A tyrosine, set on a helix among a cluster of arginines, is the landmark of this site. The target is an ATPase from the TACK group of archaea, possibly just one domain of it, and the binder is a nanobody of 124 residues.

Target sequence: MVVRDEEHILVEVKSSVSRGDVYEFWRIGRLYERVEGVKPRLAIVSPYVDGEAKKAADRLGIEAYTDIV

Starting nanobody: QVQLVESGGGLVQAGGSLKVSCAASGRTSDLIAMAWFRQAPGKEREFVSGILVDGDTQYADSVKGRFTISRDNTKNTVSLQMDSLKPEDTAVYYCAASDYYYSDRIREAGMKYWGQGTQVTVSS

The predicted pose of the binder on its target:
């Protein structure tokens, strides 16, 4: 969802997330910013985010959501 | 499309300190890792230290506690402060960078961009 006067949010949905996946998504955010001129908010949705990935996401300001109860 | 330029190499006495720096230019906004490697005469190039885009740092066991890597985000510069230098630290120090990282540690094979190196010589 992209709105000119509101936050731009990128969402990635994956079955599992490693630290490398977090860095790759971060790079996608850099590309988005270069093309659109706006820094997006980044969110990952996955039932499985390993500990190193969670740490990297937190440090990079990437939100991580697990949808498993 | 990324250029790396090292600086700060030189001659120093054993027990002394030296700071080497690496300036990145070009398309630097996508870099995932920046690192220092070194190669002494007759030896294979070896990992020294690295820093990842999230700020996580890595060190070779031989330099832990003596070397400190840091990054200046405003200038795309990575520095290596080298304290308690020993003659065995004598080497050409290379800056390296990559827009890729999928292993548990920074490895030479994963580096995409390389500088030309700066000589560090530690005299006894």
């Amino acid at each position: 969802m992209v709105v000119r006067d509101e936050e731009h949010i990128l969402v990635e949905v994956k079955s599992s997330v490693s630290r490398g996946d977090v860095y790759e998504f971060w790079r996608i955010g850099r590309l988005y910013e270069r093309v659109e001129g706006v820094k997006p908010r980044l969110a990952i949705v996955s039932p499985y985010v390993d500990g190193e990935a969670k740490k990297a996401a937190d440090r990079l300001g990437i939100e991580a959501y697990t949808d498993i109860v | 499309q990324v250029q790396l330029v090292e600086s700060g190499g030189g001659l120093v006495q054993a027990g002394g300190s030296l700071k080497v720096s690496c300036a990145a230019s070009g398309r630097t906004s996508d870099l995932i890792a920046m690192a220092w490697f070194r190669q002494a005469p007759g030896k294979e190039r070896e990992f020294v230290s690295g820093i990842l885009v999230d700020g996580d740092t890595q060190y070779a066991d031989s330099v832990k506690g003596r070397f400190t890597i840091s990054r200046d985000n405003t200038k795309n510069t990575v520095s290596l402060q080298m304290d308690s230098l020993k003659p065995e630290d004598t080497a050409v120090y290379y800056c390296a960078a990559s827009d890729y990282y999928y292993s548990d540690r920074i490895r030479e094979a994963g580096m995409k961009y390389w500088g030309q190196g700066t000589q560090v010589t530690v005299s006894s």

Every structure and outcome here comes from computer prediction, and none has been confirmed by experiment. Residues are numbered sequentially along each chain, not by an antibody scheme.

The tyrosine is the target's Tyr23. In the starting model it is surrounded by the binder's Ile32 from CDR1, Leu52, Val53 and Asp54 from CDR2, and Tyr101 from CDR3. The binder's Asp30, Asp54, Asp56 and Asp99 pair with target arginines. Each round makes one mutation in the reference, meaning the best design so far, and compares the two. The starting nanobody is the first reference.

Would the binder bind better or worse after Asp56 to Thr? Worse, the model predicts. In CDR2, Asp56 forms salt bridges with the target's Arg19 and Arg59, whereas threonine keeps only a hydrogen bond to Arg59. Trading two charge pairs for one neutral contact plausibly accounts for the loss, at least in this version of the binder. The reference is unchanged.

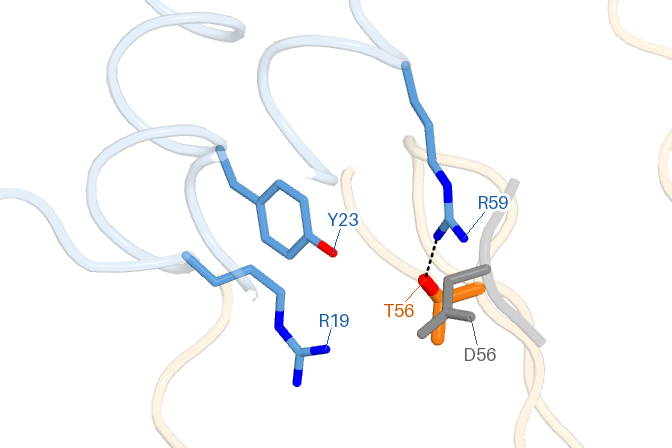
Asp56 to Thr beside the target's Arg19, Tyr23 and Arg59, with the old side chain in gray, the new one in orange and target residues in blue. Each close-up shows one of several predicted models, with close polar atoms joined by dashes; the discussion ignores those that don't recur across predictions.

Does Asp30 to Leu make binding tighter, looser or the same? About the same, by prediction. This CDR1 aspartate pairs with the target's Arg34. Leucine gives up that salt bridge and rests against the target's Arg27, Arg30 and Leu31. Arginine has a hydrocarbon stem beneath its charged tip, so nonpolar contact may make up for the lost pairing. With nothing gained, the reference keeps Asp30.

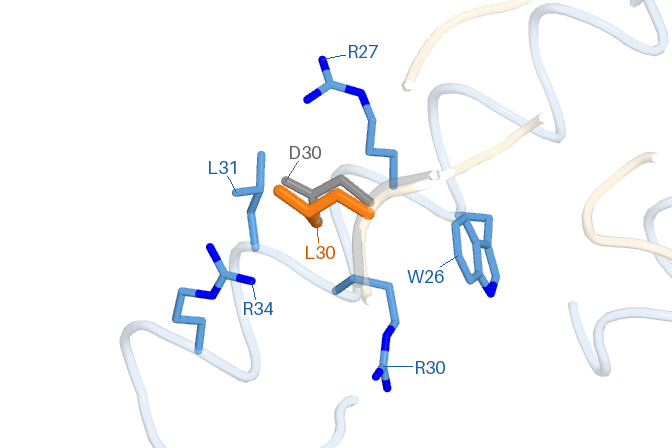
Asp30 to Leu, with the target's Trp26, Arg27, Arg30, Leu31 and Arg34.

If the binder carried Ile32 to Gln, would its binding get stronger? No, it is predicted to weaken greatly. Ile32 lies against the target's Tyr23, Trp26 and Arg27, where two aromatic rings offer a largely nonpolar surface. With glutamine, the model finds no reliable placement for the binder, so there are no new contacts to read. A polar amide is probably a poor partner for those rings, and Ile32 stays.

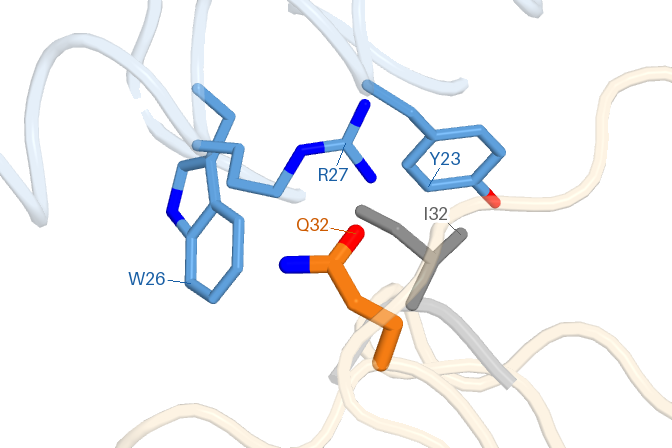
Ile32 to Gln, with the target's Tyr23, Trp26 and Arg27.

What, is the predicted consequence of Leu52 to Phe? Improvement. Both side chains touch the target's Tyr23 from CDR2, but phenylalanine offers a broad, flat ring to its aromatic neighbour. The binder's Tyr101 also changes partners: it loses a hydrogen bond to the target's Arg19, while gaining contact with Gly20 and a backbone hydrogen bond to Glu24. The benefit may come from the ring, the resettled CDR3 or both. The Phe52 design becomes the reference.

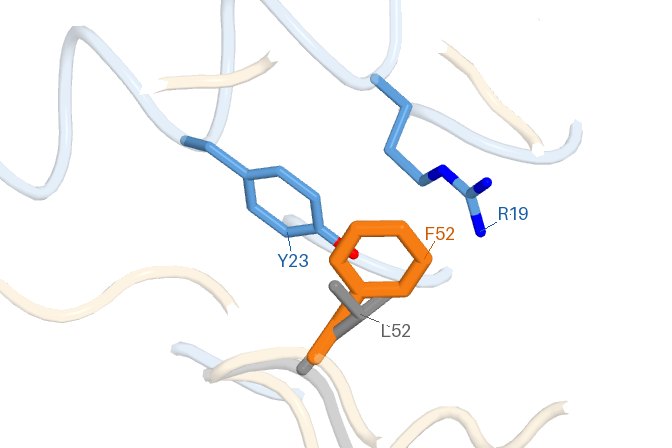
Leu52 to Phe, with the target's Arg19 and Tyr23.

Is Ile32 to Val favourable or unfavourable for binding? Unfavourable, in the model. Valine still reaches the target's Tyr23, Trp26 and Arg27, but the backbone hydrogen bond between the binder's Tyr101 and the target's Glu24 disappears. Valine is isoleucine less one carbon, so it likely fills the space less fully even though its partners are the same. The reference retains Ile32.

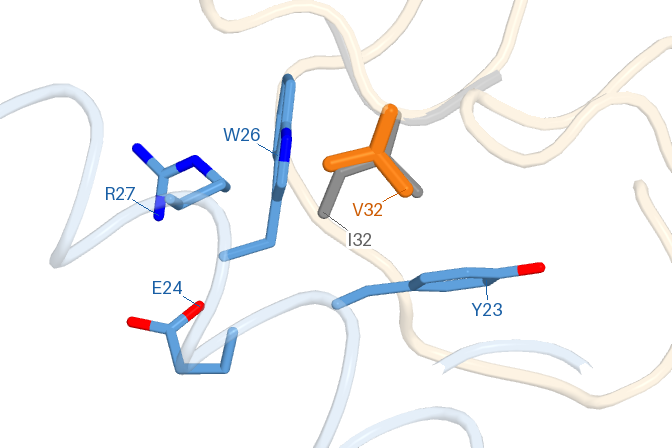
Ile32 to Val, with the target's Tyr23, Glu24, Trp26 and Arg27.

What does Asp54 to Trp do to complex formation? It is predicted to disfavour it strongly. Asp54 does several jobs in CDR2: it hydrogen bonds to the target's Tyr23, forms a salt bridge with Arg59, and fits against both of these as well as Ala56 and Leu60. The tryptophan variant yields no trustworthy complex. Lost charge and added bulk could each be responsible, and the mutation is dropped.

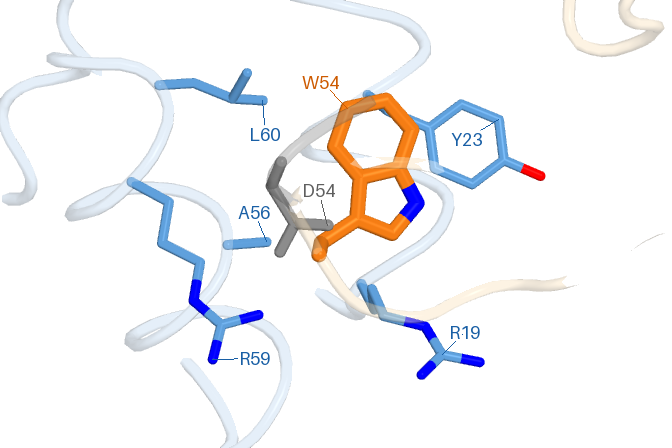
Asp54 to Trp, with the target's Arg19, Tyr23, Ala56, Arg59 and Leu60.

Would Ile32 to Trp leave the binder better or worse off? Far worse, according to the prediction. The binder no longer settles convincingly on the target. Tryptophan is largely nonpolar, but its rigid double ring probably cannot fit where isoleucine meets the target's Tyr23, Trp26 and Arg27. Taken with valine, this suggests a narrow range of acceptable sizes. Ile32 remains.

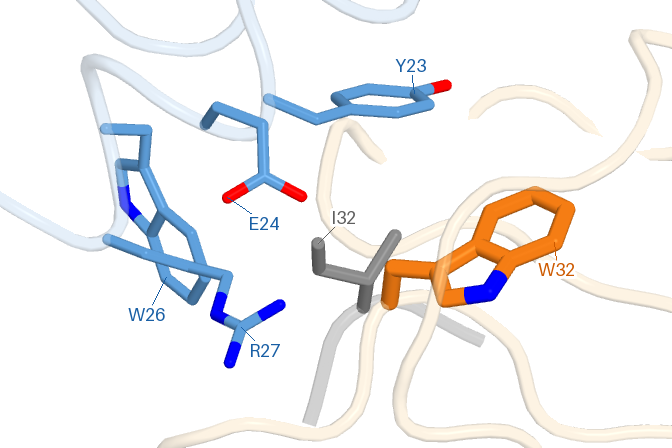
Ile32 to Trp, with the target's Tyr23, Glu24, Trp26 and Arg27.

What is the verdict on Ile32 to Glu: tighter, looser or the same? Much looser, as modelled. An acid might seem a natural partner for the target's Arg27, yet no dependable binding arrangement emerges. Isoleucine also covers the target's Tyr23 and Trp26, and pressing a charge against those rings would likely cost more in lost contact with water than a salt bridge could repay. The reference stands.

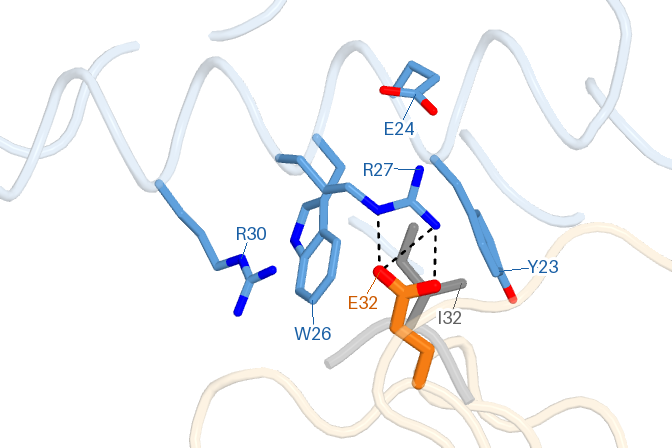
Ile32 to Glu, with the target's Tyr23, Glu24, Trp26, Arg27 and Arg30.

Would binding strengthen with Asp54 to Thr? No, a large weakening is predicted. The model cannot position this variant with confidence. Threonine is small and can hydrogen bond, so bulk alone is unlikely to explain the trouble at this position. What it lacks is the carboxylate with which aspartate engages the target's Tyr23 and Arg59 at once. Asp54 is kept.

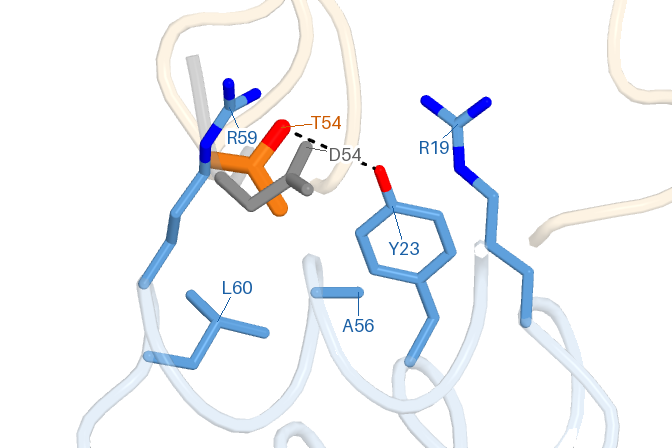
Asp54 to Thr, with the target's Arg19, Tyr23, Ala56, Arg59 and Leu60.

Which verdict describes the expected effect of Phe52 to Met? Decline. Methionine still touches the target's Tyr23, but the binder's Tyr101 loses its backbone hydrogen bond to the target's Glu24, the bond that arrived with Phe52. A flexible chain may support this arrangement less well than a rigid ring does. The reference holds on to Phe52.

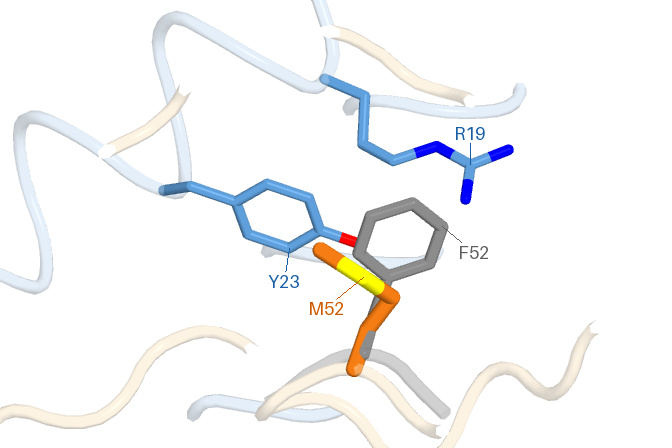
Phe52 to Met, with the target's Arg19 and Tyr23.

Should Asp54 to His count as favourable or unfavourable? Highly unfavourable, by prediction. Aspartate's links to the target's Tyr23 and Arg59 give way to a complex too uncertain to interpret. Histidine can make hydrogen bonds, but it is larger and either neutral or positive, so it presumably cannot stand in for an acid beside an arginine. Asp54 stays in place.

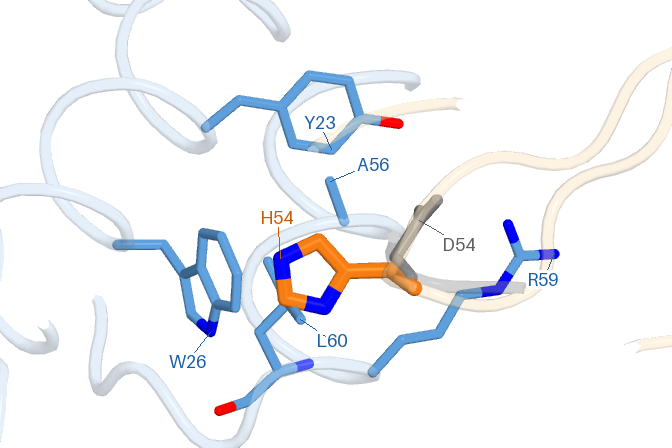
Asp54 to His, laid onto the earlier design's pose, with the target's Tyr23, Trp26, Ala56, Arg59 and Leu60.

How does Asp56 to Thr affect complex formation when the binder carries Phe52? Complex formation is predicted to be favoured. The local exchange matches the first round: salt bridges to the target's Arg19 and Arg59 are replaced by a hydrogen bond to Arg59. These contacts therefore do not explain the reversal. The two backgrounds differ only at position 52, so perhaps the adjustment around Phe52 makes the charge less useful. A mutation's value can depend on its neighbours, and the design with Phe52 and Thr56 becomes the reference.

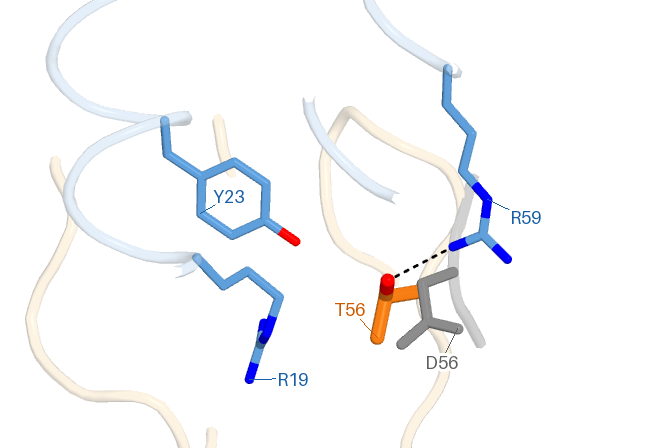
Asp56 to Thr in the Phe52 design, with the target's Arg19, Tyr23 and Arg59.

Is binding better or worse after Asp54 to Tyr? It is expected to be much worse. No credible placement is found for the binder. Tyrosine has a hydroxyl, but carries it uncharged at the far end of a ring, probably ill placed for the bonds that aspartate makes to the target's Tyr23 and Arg59. As with the other replacements here, the compact acid is missing. The reference does not change.

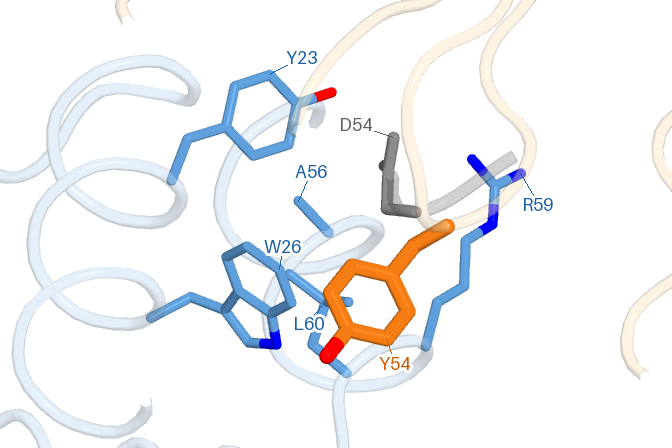
Asp54 to Tyr, laid onto the earlier design's pose, with the target's Tyr23, Trp26, Ala56, Arg59 and Leu60.

Tighter, looser or the same: which fits Asp30 to Met? Far looser, the model suggests. The salt bridge to the target's Arg34 is removed, and the resulting complex is too doubtful to show what methionine touches. Leucine was tolerated here, so losing the charge is not always costly. Methionine may pack less well, or this bridge may matter more now that Asp56 is gone. The binder has changed since leucine was tried, so the two ideas cannot be separated. Asp30 is retained.

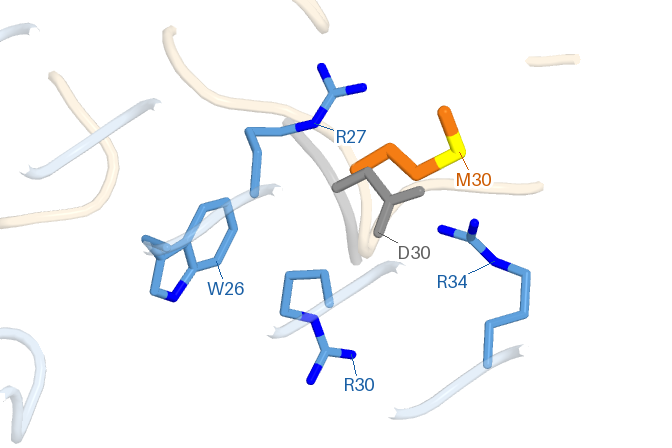
Asp30 to Met, laid onto the earlier design's pose, with the target's Trp26, Arg27, Arg30 and Arg34.

With Ile32 to Ala, would the binder hold the target more strongly? No, its predicted binding weakens sharply. Where isoleucine meets the target's Tyr23, Trp26 and Arg27, alanine only grazes Trp26. The binder's Asp30 gains a salt bridge to the target's Arg30, evidently too little to compensate. From isoleucine to valine to alanine, the penalty appears to grow as the side chain shrinks. Ile32 stays.

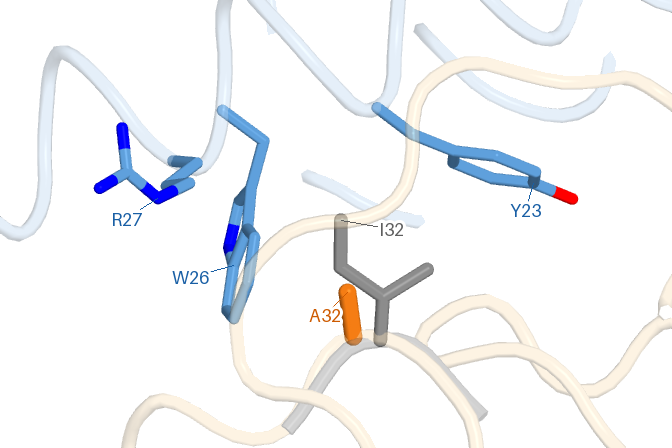
Ile32 to Ala, with the target's Tyr23, Trp26 and Arg27.

How would one sum up the predicted effect of Asp30 to Gly? A steep decline. The model is unsure where this variant sits. Glycine offers neither aspartate's salt bridge to the target's Arg34 nor the nonpolar contact that leucine supplied, and its flexible backbone may also loosen CDR1. The reference keeps its aspartate.

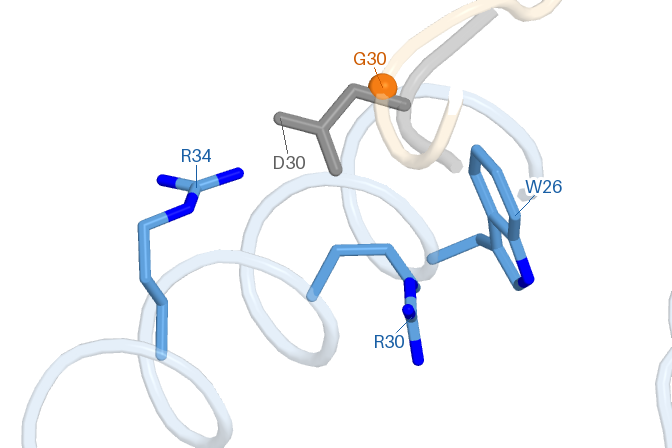
Asp30 to Gly, laid onto the earlier design's pose, with the target's Trp26, Arg30 and Arg34.

Is Phe52 to Met favourable or unfavourable alongside Thr56? Strongly unfavourable, as computed. Methionine again keeps contact with the target's Tyr23, but this time the casualty is a backbone hydrogen bond between the binder's Asp104 and the target's Arg19. In both backgrounds methionine costs a CDR3 bond, which supports the idea that the ring at 52 helps seat that loop. Phe52 remains.

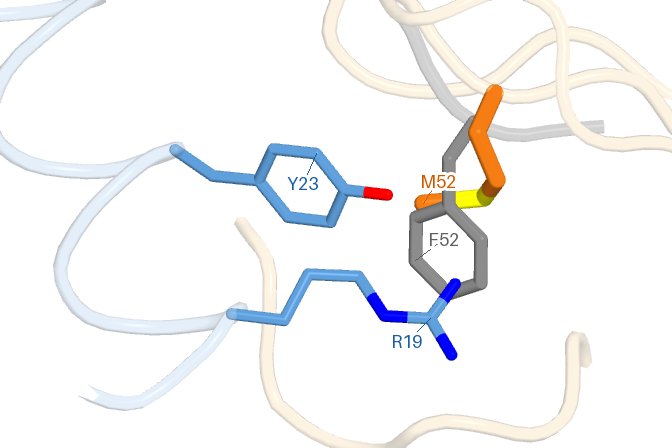
Phe52 to Met in the Thr56 design, with the target's Arg19 and Tyr23.

The best design overall carries two mutations, Leu52 to Phe and Asp56 to Thr. It is predicted to bind far better than the starting nanobody, although confidence in its modelled interface is only moderate.

Final nanobody: QVQLVESGGGLVQAGGSLKVSCAASGRTSDLIAMAWFRQAPGKEREFVSGIFVDGTTQYADSVKGRFTISRDNTKNTVSLQMDSLKPEDTAVYYCAASDYYYSDRIREAGMKYWGQGTQVTVSS

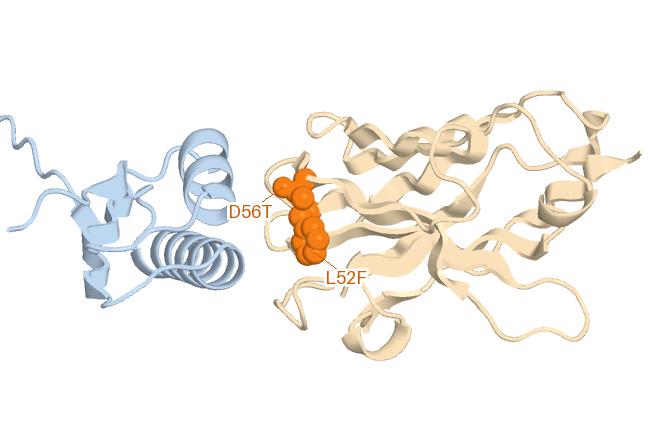
The whole final complex, with the target in pale blue, the binder in pale orange and the side chains that differ from the start as orange spheres.

For this target, the predictions favour a close nonpolar fit around Tyr23, with acids at selected points nearby. Binder position 32 prefers isoleucine against the target's Tyr23, Trp26 and Arg27. Position 52 prefers the ring of phenylalanine to leucine or methionine. Position 54 calls for aspartate, linking the target's Tyr23 and Arg59, though no other acid was tried. The binder's Val53 and Tyr101 add to the packing around that tyrosine, and its Ser29, Asp99, Tyr101 and Asp104 take part in backbone hydrogen bonds, but none of these was mutated.

Other preferences depend on context. Position 56 favours threonine beside Phe52, but aspartate beside Leu52. At position 30, aspartate facing the target's Arg34 is the safest choice, with leucine its equal in the starting design. The predictions argue against smaller, much bulkier or polar side chains at 32, neutral replacements at 54, methionine at 52, and methionine or glycine at 30. They also argue against adding an acid simply because an arginine is near.